# Designing a minibinder against Hfq

A proline in a surface loop marks this site on Hfq, an RNA chaperone from Caballeronia. Beside it lie the target's strands and a long loop near the end of its chain.

Target sequence: MSGNPNDIQANFLEALVREQKIVWVFLVNGIKLTGQLMSFDQYVLALQSPTGVQVVYKSAVSTVSESHAIVKPRTKERPSRDAA

Starting binder, 94 residues: SLSEKEVGSRLMRAINNFQTPVVKLVNAGLSEKEIERKVRKLAKSMAKTVRELEVEPEDFEENFMELINSYKDFTKDQKKYIKLFLKFALKALN

Predicted structure:
């Protein structure tokens, strides 16, 4: 239950879970993990990958971010220039 | 009509969701022929999704490979069939 609108961490992580986002979790030791954020609590994140679920301790985490896809219009043609 | 960000988010989720069934097939104790047949069916479904999102095959392949390479714990057999999935999906898009 998210009841504190000022809890930036919880609000951010709750949105990632709710939207079923694929995330990058960067560990303080330089390792990057990828997966769907399934759930979290005060101490851990649960990341799902195709091979299974792993629990990541928040104390080992530097950054969590949504991964992004590279999806572009055709390289030389666009239906309209910056019309959007 | 969907923004590039929305298309990208849906593409990544779809790629991730189709990879899991492929990985599970490898672990199911099926023959190679049966795994290949099921992988082909899944790949055709993925191709349908890619077409519905209006994603170019080259962008699909690039994002697929980026996601595969980000998961470090695939076995050699899992990688083999995930790449076979990609091959079949690209073929279905052409």
């Amino acid at each position: 239950m998210s009841g504190n609108p000022n809890d930036i961490q919880a609000n951010f992580l709750e949105a990632l879970v709710r939207e079923q986002k694929i995330v990058w979790v960067f560990l303080v030791n330089g390792i990057k993990l990828t997966g769907q954020l399934m759930s979290f609590d005060q101490y851990v994140l649960a990341l799902q990958s195709p091979t299974g679920v792993q629990v990541v301790y928040k104390s080992a985490v530097s950054t969590v971010s949504e991964s992004h896809a590279i999806v572009k219009p055709r390289t030389k043609e666009r239906p309209s220039r910056d019309a959007a | 009509s969907l923004s590039e960000k929305e298309v990208g988010s849906r593409l990544m989720r779809a790629i991730n969701n189709f990879q899991t069934p492929v990985v599970k097939l490898v672990n199911a104790g099926l023959s190679e022929k049966e795994i290949e047949r099921k992988v082909r069916k899944l790949a055709k479904s993925m191709a349908k999704t890619v077409r519905e999102l209006e994603v170019e095959p080259e962008d699909f392949e690039e994002n697929f490979m980026e996601l595969i390479n980000s998961y470090k714990d695939f076995t050699k057999d899992q990688k083999k069939y995930i790449k076979l999935f990609l091959k079949f999906a690209l073929k279905a898009l052409n």

All structures and outcomes here are computed predictions, not measurements. Each round mutates the template, the best binder so far, and its mutations are kept only where stated.

1. Problem: Asp59, in binder helix 3, hydrogen-bonds to the backbone of target Lys72. What does D59I do? Solution: The rank is essentially unchanged. Isoleucine's side chain cannot make that bond, but its modelled placement is too uncertain to interpret.

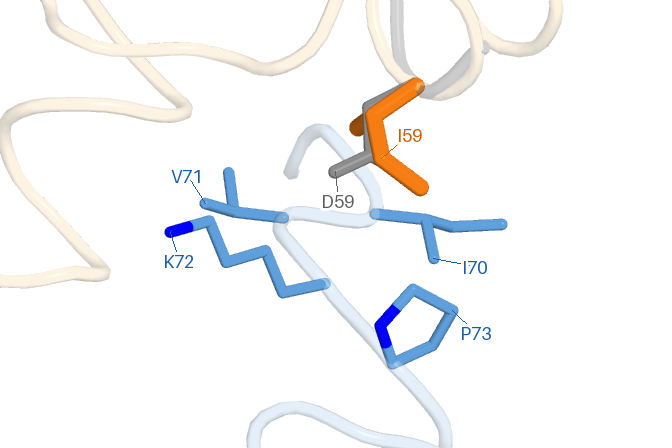
D59I beside target Ile70, Val71, Lys72 and Pro73, with the old side chain gray, the new one orange and target residues blue. These views use one predicted model apiece and draw its polar contacts as dashes; the description keeps to bonds found in a majority of the models.

2. Problem: In binder helix 1, Asn16 touches target Ile22, while Pro21 makes no lasting contact. How do N16F and P21A fare? Solution: The design ranks higher and becomes the template. Phe16 spreads across target Ile22, Gly35, Gln36, Gln48, Ser49 and Pro50. Its ring probably buries more surface, and removing proline may steady the helix, but this round cannot separate the two.

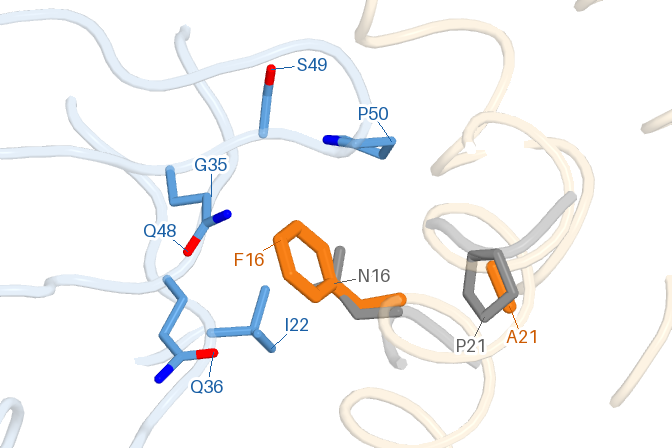
N16F and P21A, with target Ile22, Gly35, Gln36 and Pro50.

3. Problem: Binder Gln19 grazes target Pro50, and the binder's loop residue Tyr71 rests against target Thr34, Ser49 and Pro50. What follows from Q19N and Y71P? Solution: The predicted effect is about neutral. Asn19 meets target Pro50, whereas Pro71 has no stable partner. Gains and losses may cancel.

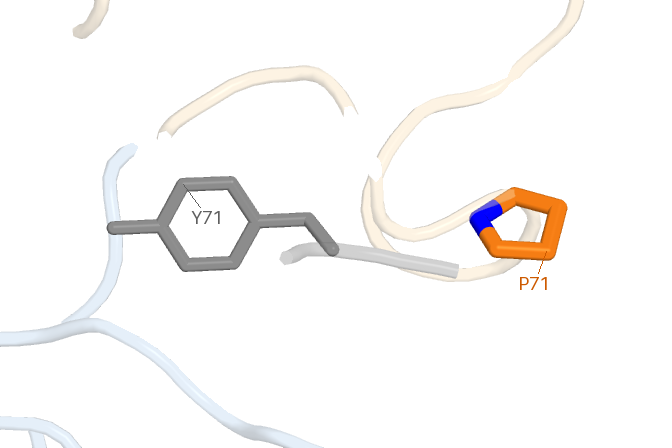
Y71P, with the old binder overlaid on the new pose and no target residue near enough to draw.

4. Problem: Binder Gln19 still only skims target Pro50. What about Q19M alone? Solution: It ranks far higher and joins the template. Met19 settles against the proline, whose nonpolar ring probably suits a flexible hydrophobic chain better than an amide. Binder Met12 also reaches target Ser67, and binder Tyr71 hydrogen-bonds to the backbone of target Thr34.

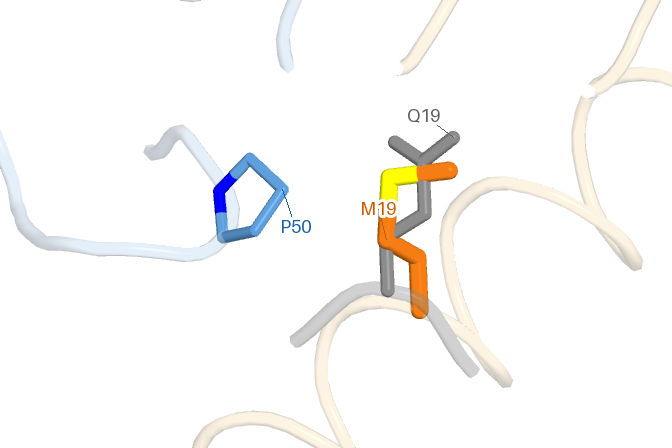
Q19M beside target Pro50.

5. Problem: Binder Gly8 shares a backbone hydrogen bond with target Ala69, and binder Arg13 touches target Ile22 near the like-charged Lys21. What do G8F and R13N bring? Solution: The predicted effect is strongly negative. Phe8 contacts target Ala69 and Val71 without the backbone bond, and Asn13 hardly reaches Hfq. Either mutation could be responsible.

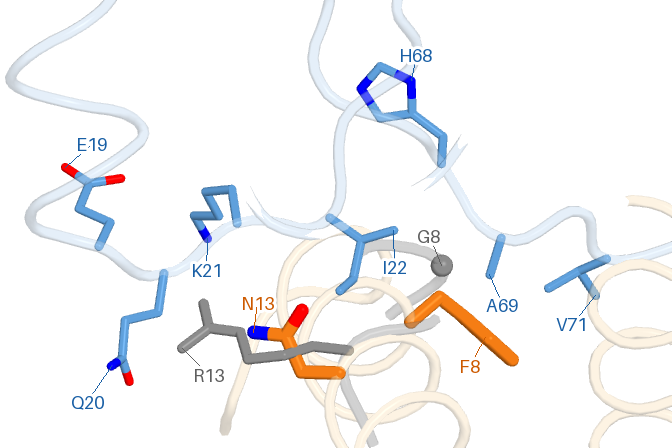
G8F and R13N, with target Lys21, Ile22, Ala69 and Val71.

6. Problem: Binder Phe16 covers target Ile22, Gly35, Gln36, Ser49 and Pro50. How does F16I compare? Solution: It ranks lower. Isoleucine retains only target Ile22 and Pro50, suggesting that this patch rewards a broad ring beyond simple hydrophobicity.

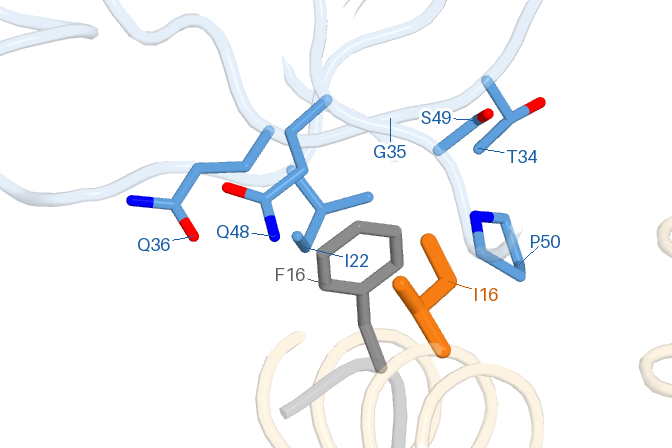
F16I among target Ile22, Gly35, Gln36, Ser49 and Pro50.

7. Problem: Binder Gly8 lies backbone to backbone with target Ala69. What happens with G8Y? Solution: The design ranks far lower. Tyr8 touches that alanine, but the hydrogen bond disappears, and binder Leu11 and Met12 lose contacts. A bulky side chain probably keeps helix 1 from approaching the target loop closely.

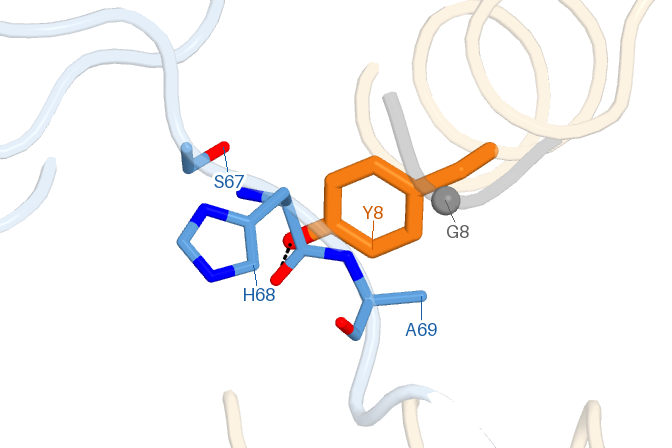
G8Y beside target Ser67, His68 and Ala69.

8. Problem: Binder Phe16 spans the patch between target Ile22 and Pro50, while binder Asp59 now just brushes target Val71 and Lys72. What comes of F16N and D59K? Solution: Their predicted effect is negative. Asn16 keeps only target Ile22, and Lys59 makes little contact. Losing the ring is the likelier cause, given round 6.

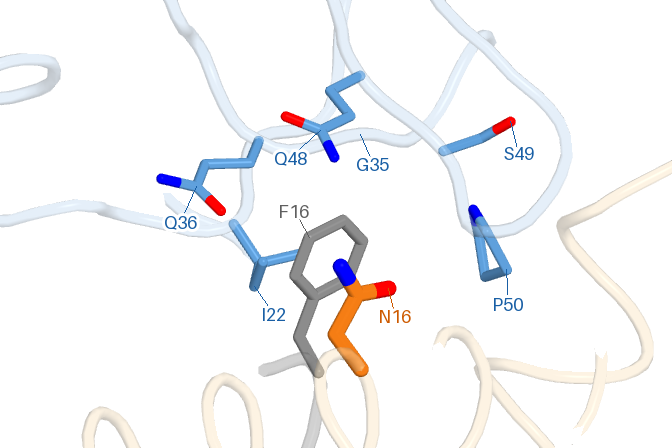
F16N with target Ile22, Gly35, Gln36 and Pro50.

9. Problem: In binder helix 3, Asn63 contacts target Ala69 and Ile70, bonding to the latter's backbone, and Leu67 touches target Thr34. Where do N63Q and L67Y rank? Solution: Far lower. Gln63 preserves those contacts and Tyr67 adds target Pro50, but binder Tyr71 and Asp73 lose their hydrogen bonds to Hfq. The larger residues may displace that binder loop.

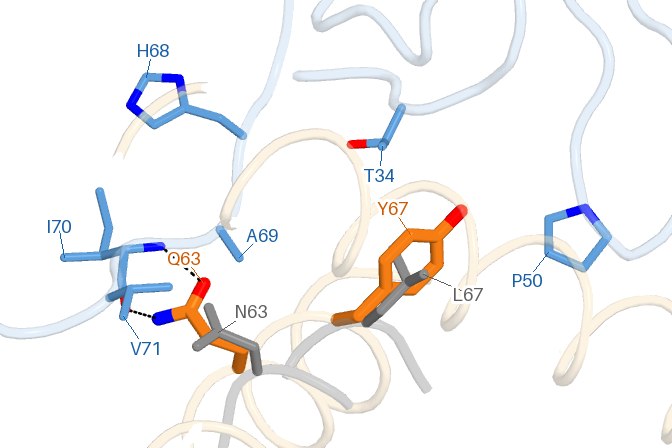
N63Q and L67Y, with target Thr34, Pro50, Ala69 and Ile70.

10. Problem: Binder Met19 lies against target Pro50. What does M19F change? Solution: The predicted effect is negative. Phe19 touches the same proline, so its contacts explain little; a rigid ring may fit less comfortably than methionine.

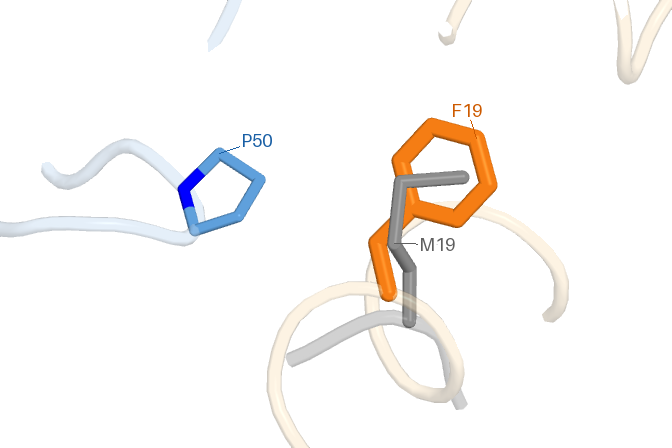
M19F beside target Pro50.

11. Problem: Binder Met12 nestles among target Ile22, Ser67, His68 and Ala69, and binder Val23 meets target Pro50. How do M12S and V23I perform? Solution: The pair ranks far lower. Ser12 hydrogen-bonds to target Ser67 but gives up Ile22 and Ala69. Ile23 stays on target Pro50 while binder Phe74 leaves it. Both lost burial and crowding are plausible.

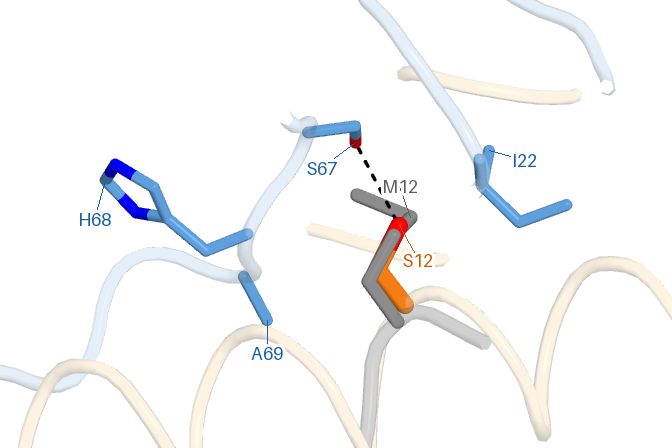
M12S among target Ile22, Ser67, His68 and Ala69.

12. Problem: Binder Arg13 touches target Ile22, and binder Asp73 hydrogen-bonds to target Thr51. What results from R13V and D73L? Solution: A large negative effect is predicted. Val13 keeps its neighbour and removes the charge near target Lys21, but Leu73 scarcely reaches the threonine. The missing hydrogen bond may matter, though neither mutation is tested alone.

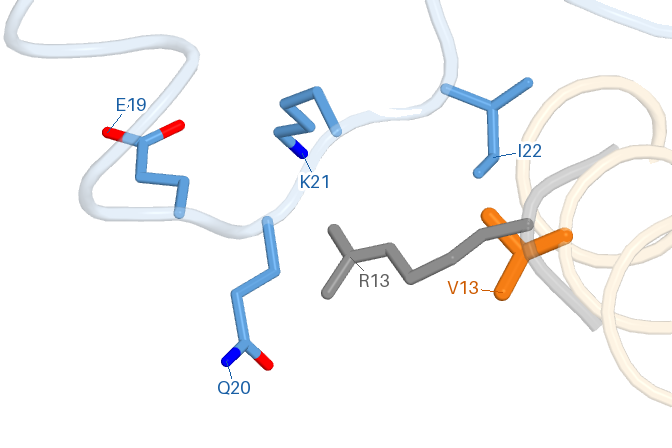
R13V near target Glu19, Gln20, Lys21 and Ile22.

13. Problem: Binder Val23 contacts target Pro50, and binder Glu62 forms a salt bridge with target Lys72. What about V23L with E62Q? Solution: This variant ranks lower. The bridge goes, and Leu23 extends to target Thr51 as binder Asp73 loses hold of it. Leucine may intrude on the binder loop's space.

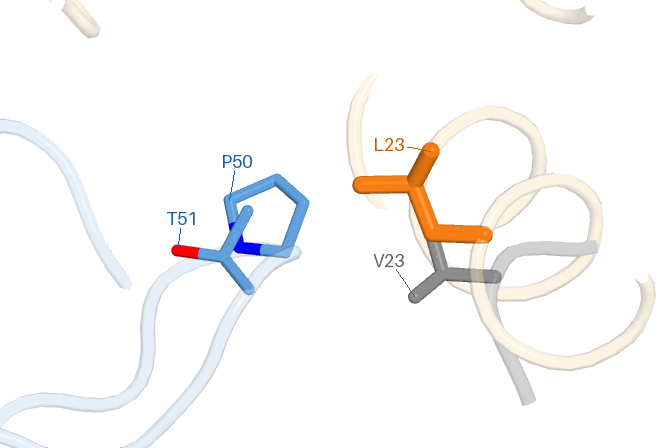
V23L beside target Pro50 and Thr51.

14. Problem: Binder Glu4, in helix 1, grazes target Val71, and binder Gln78, in helix 4, grazes target Thr51. What do E4Y and Q78H do? Solution: The predicted effect is positive, and both enter the template. Tyr4 rests on target Pro73, while His78 stays peripheral. Aromatic rings often pair well with proline, making tyrosine the likelier, though unproven, contributor.

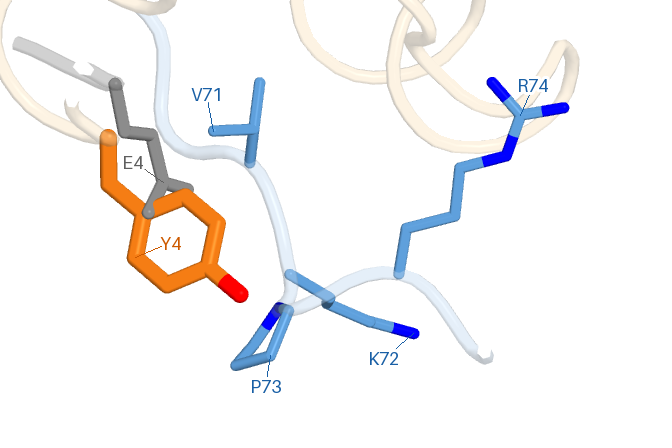
E4Y with target Val71, Lys72, Pro73 and Arg74.

15. Problem: Binder Phe16 still bridges the target's strands and Pro50. How does F16S fare? Solution: It ranks lower. Ser16 reaches only target Ile22, and binder Val7, Gly8 and Leu11 lose contacts too. The ring may help seat the whole helix.

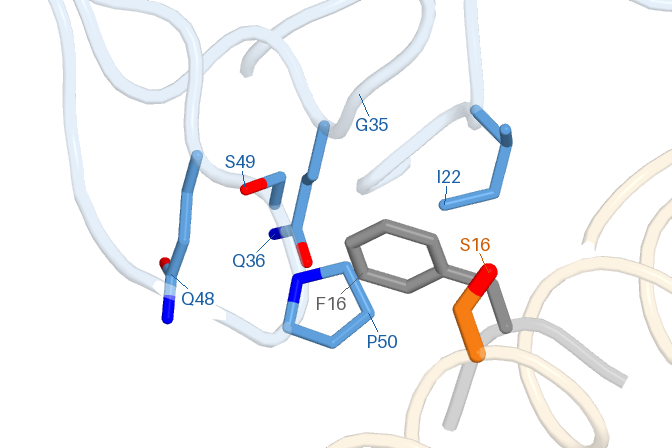
F16S with target Ile22, Gly35, Gln36 and Pro50.

16. Problem: The binder's loop residue Phe74 covers target Pro50 and Thr51. What follows from F74S? Solution: The predicted effect is strongly negative. Ser74 merely brushes the threonine, and binder Asp73 loses its bond there. The ring probably both buries target surface and positions its neighbour.

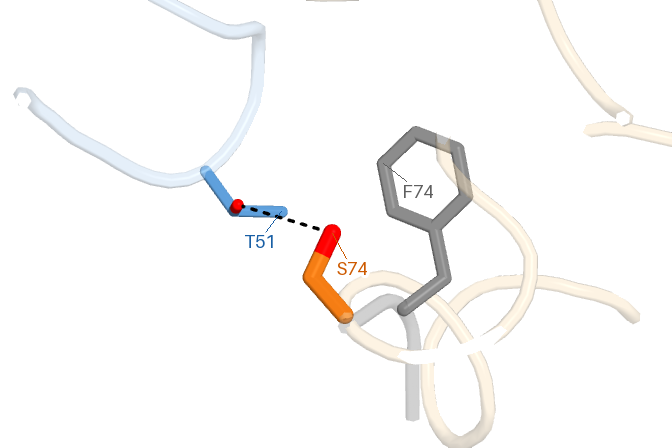
F74S near target Thr51, with the old binder overlaid on the new pose.

17. Problem: Binder Tyr4 and Met19 sit on target Pro73 and Pro50, respectively. Where do Y4A and M19W lead? Solution: The design ranks far lower. Ala4 no longer reaches its proline. Trp19 keeps its own, but the hydrogen bonds of binder Tyr71 shift and that of Asp73 breaks. Lost packing and excess bulk could both contribute.

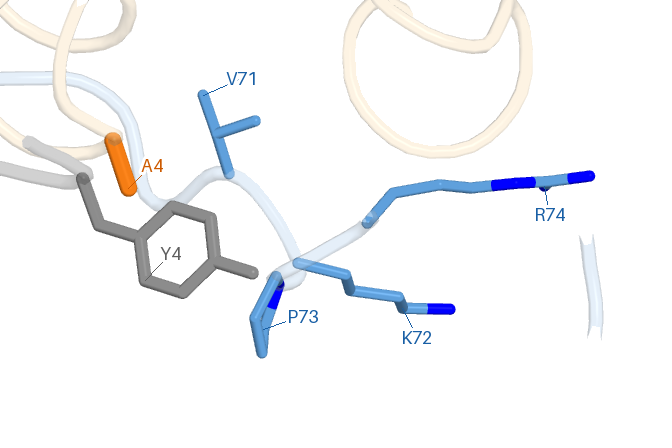
Y4A with target Val71, Lys72, Pro73 and Arg74.

18. Problem: Starting from those same two proline contacts, what do Y4F and M19N do? Solution: Their predicted effect is large and negative. Phe4 holds target Pro73, while Asn19 only skims target Pro50. Together with round 4, this points to the loss of methionine, although tyrosine's hydroxyl could also matter.

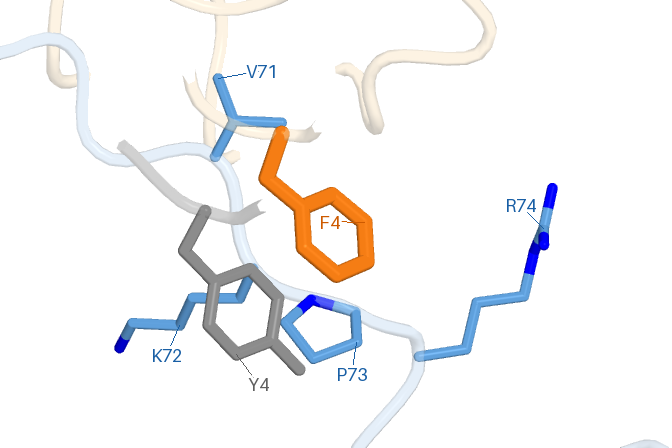
Y4F with target Val71, Lys72, Pro73 and Arg74.

The best design is the template from round 14, carrying E4Y, N16F, Q19M, P21A and Q78H. It ranks far higher than the start, and its interface is predicted with confidence.

Final sequence: SLSYKEVGSRLMRAIFNFMTAVVKLVNAGLSEKEIERKVRKLAKSMAKTVRELEVEPEDFEENFMELINSYKDFTKDHKKYIKLFLKFALKALN

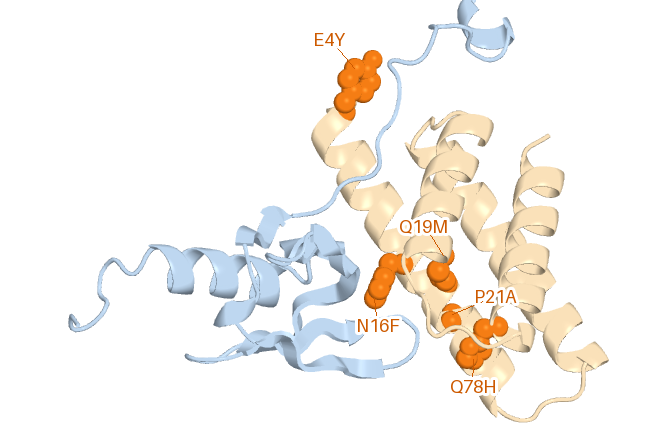
The final complex, with Hfq pale blue, the binder pale orange and mutated side chains as orange spheres.

The predictions favor a closely fitted, largely nonpolar surround for target Pro50. The clearest evidence supports a broad aromatic ring at binder position 16, flexible methionine at 19 and phenylalanine at 74. They also favor glycine at binder position 8, where the backbone meets target Ala69.

Paired mutations give more tentative support to binder Met12 between target Ile22 and Ala69, binder Asp73 bonded to target Thr51, and an aromatic residue at binder position 4 against target Pro73. On the binder, the predictions argue against shrinking positions 16 or 74, placing rings at 8 or 19 and, less certainly, enlarging 23, 63 or 67, where extra bulk may cost the neighbouring loop its hydrogen bonds to Hfq.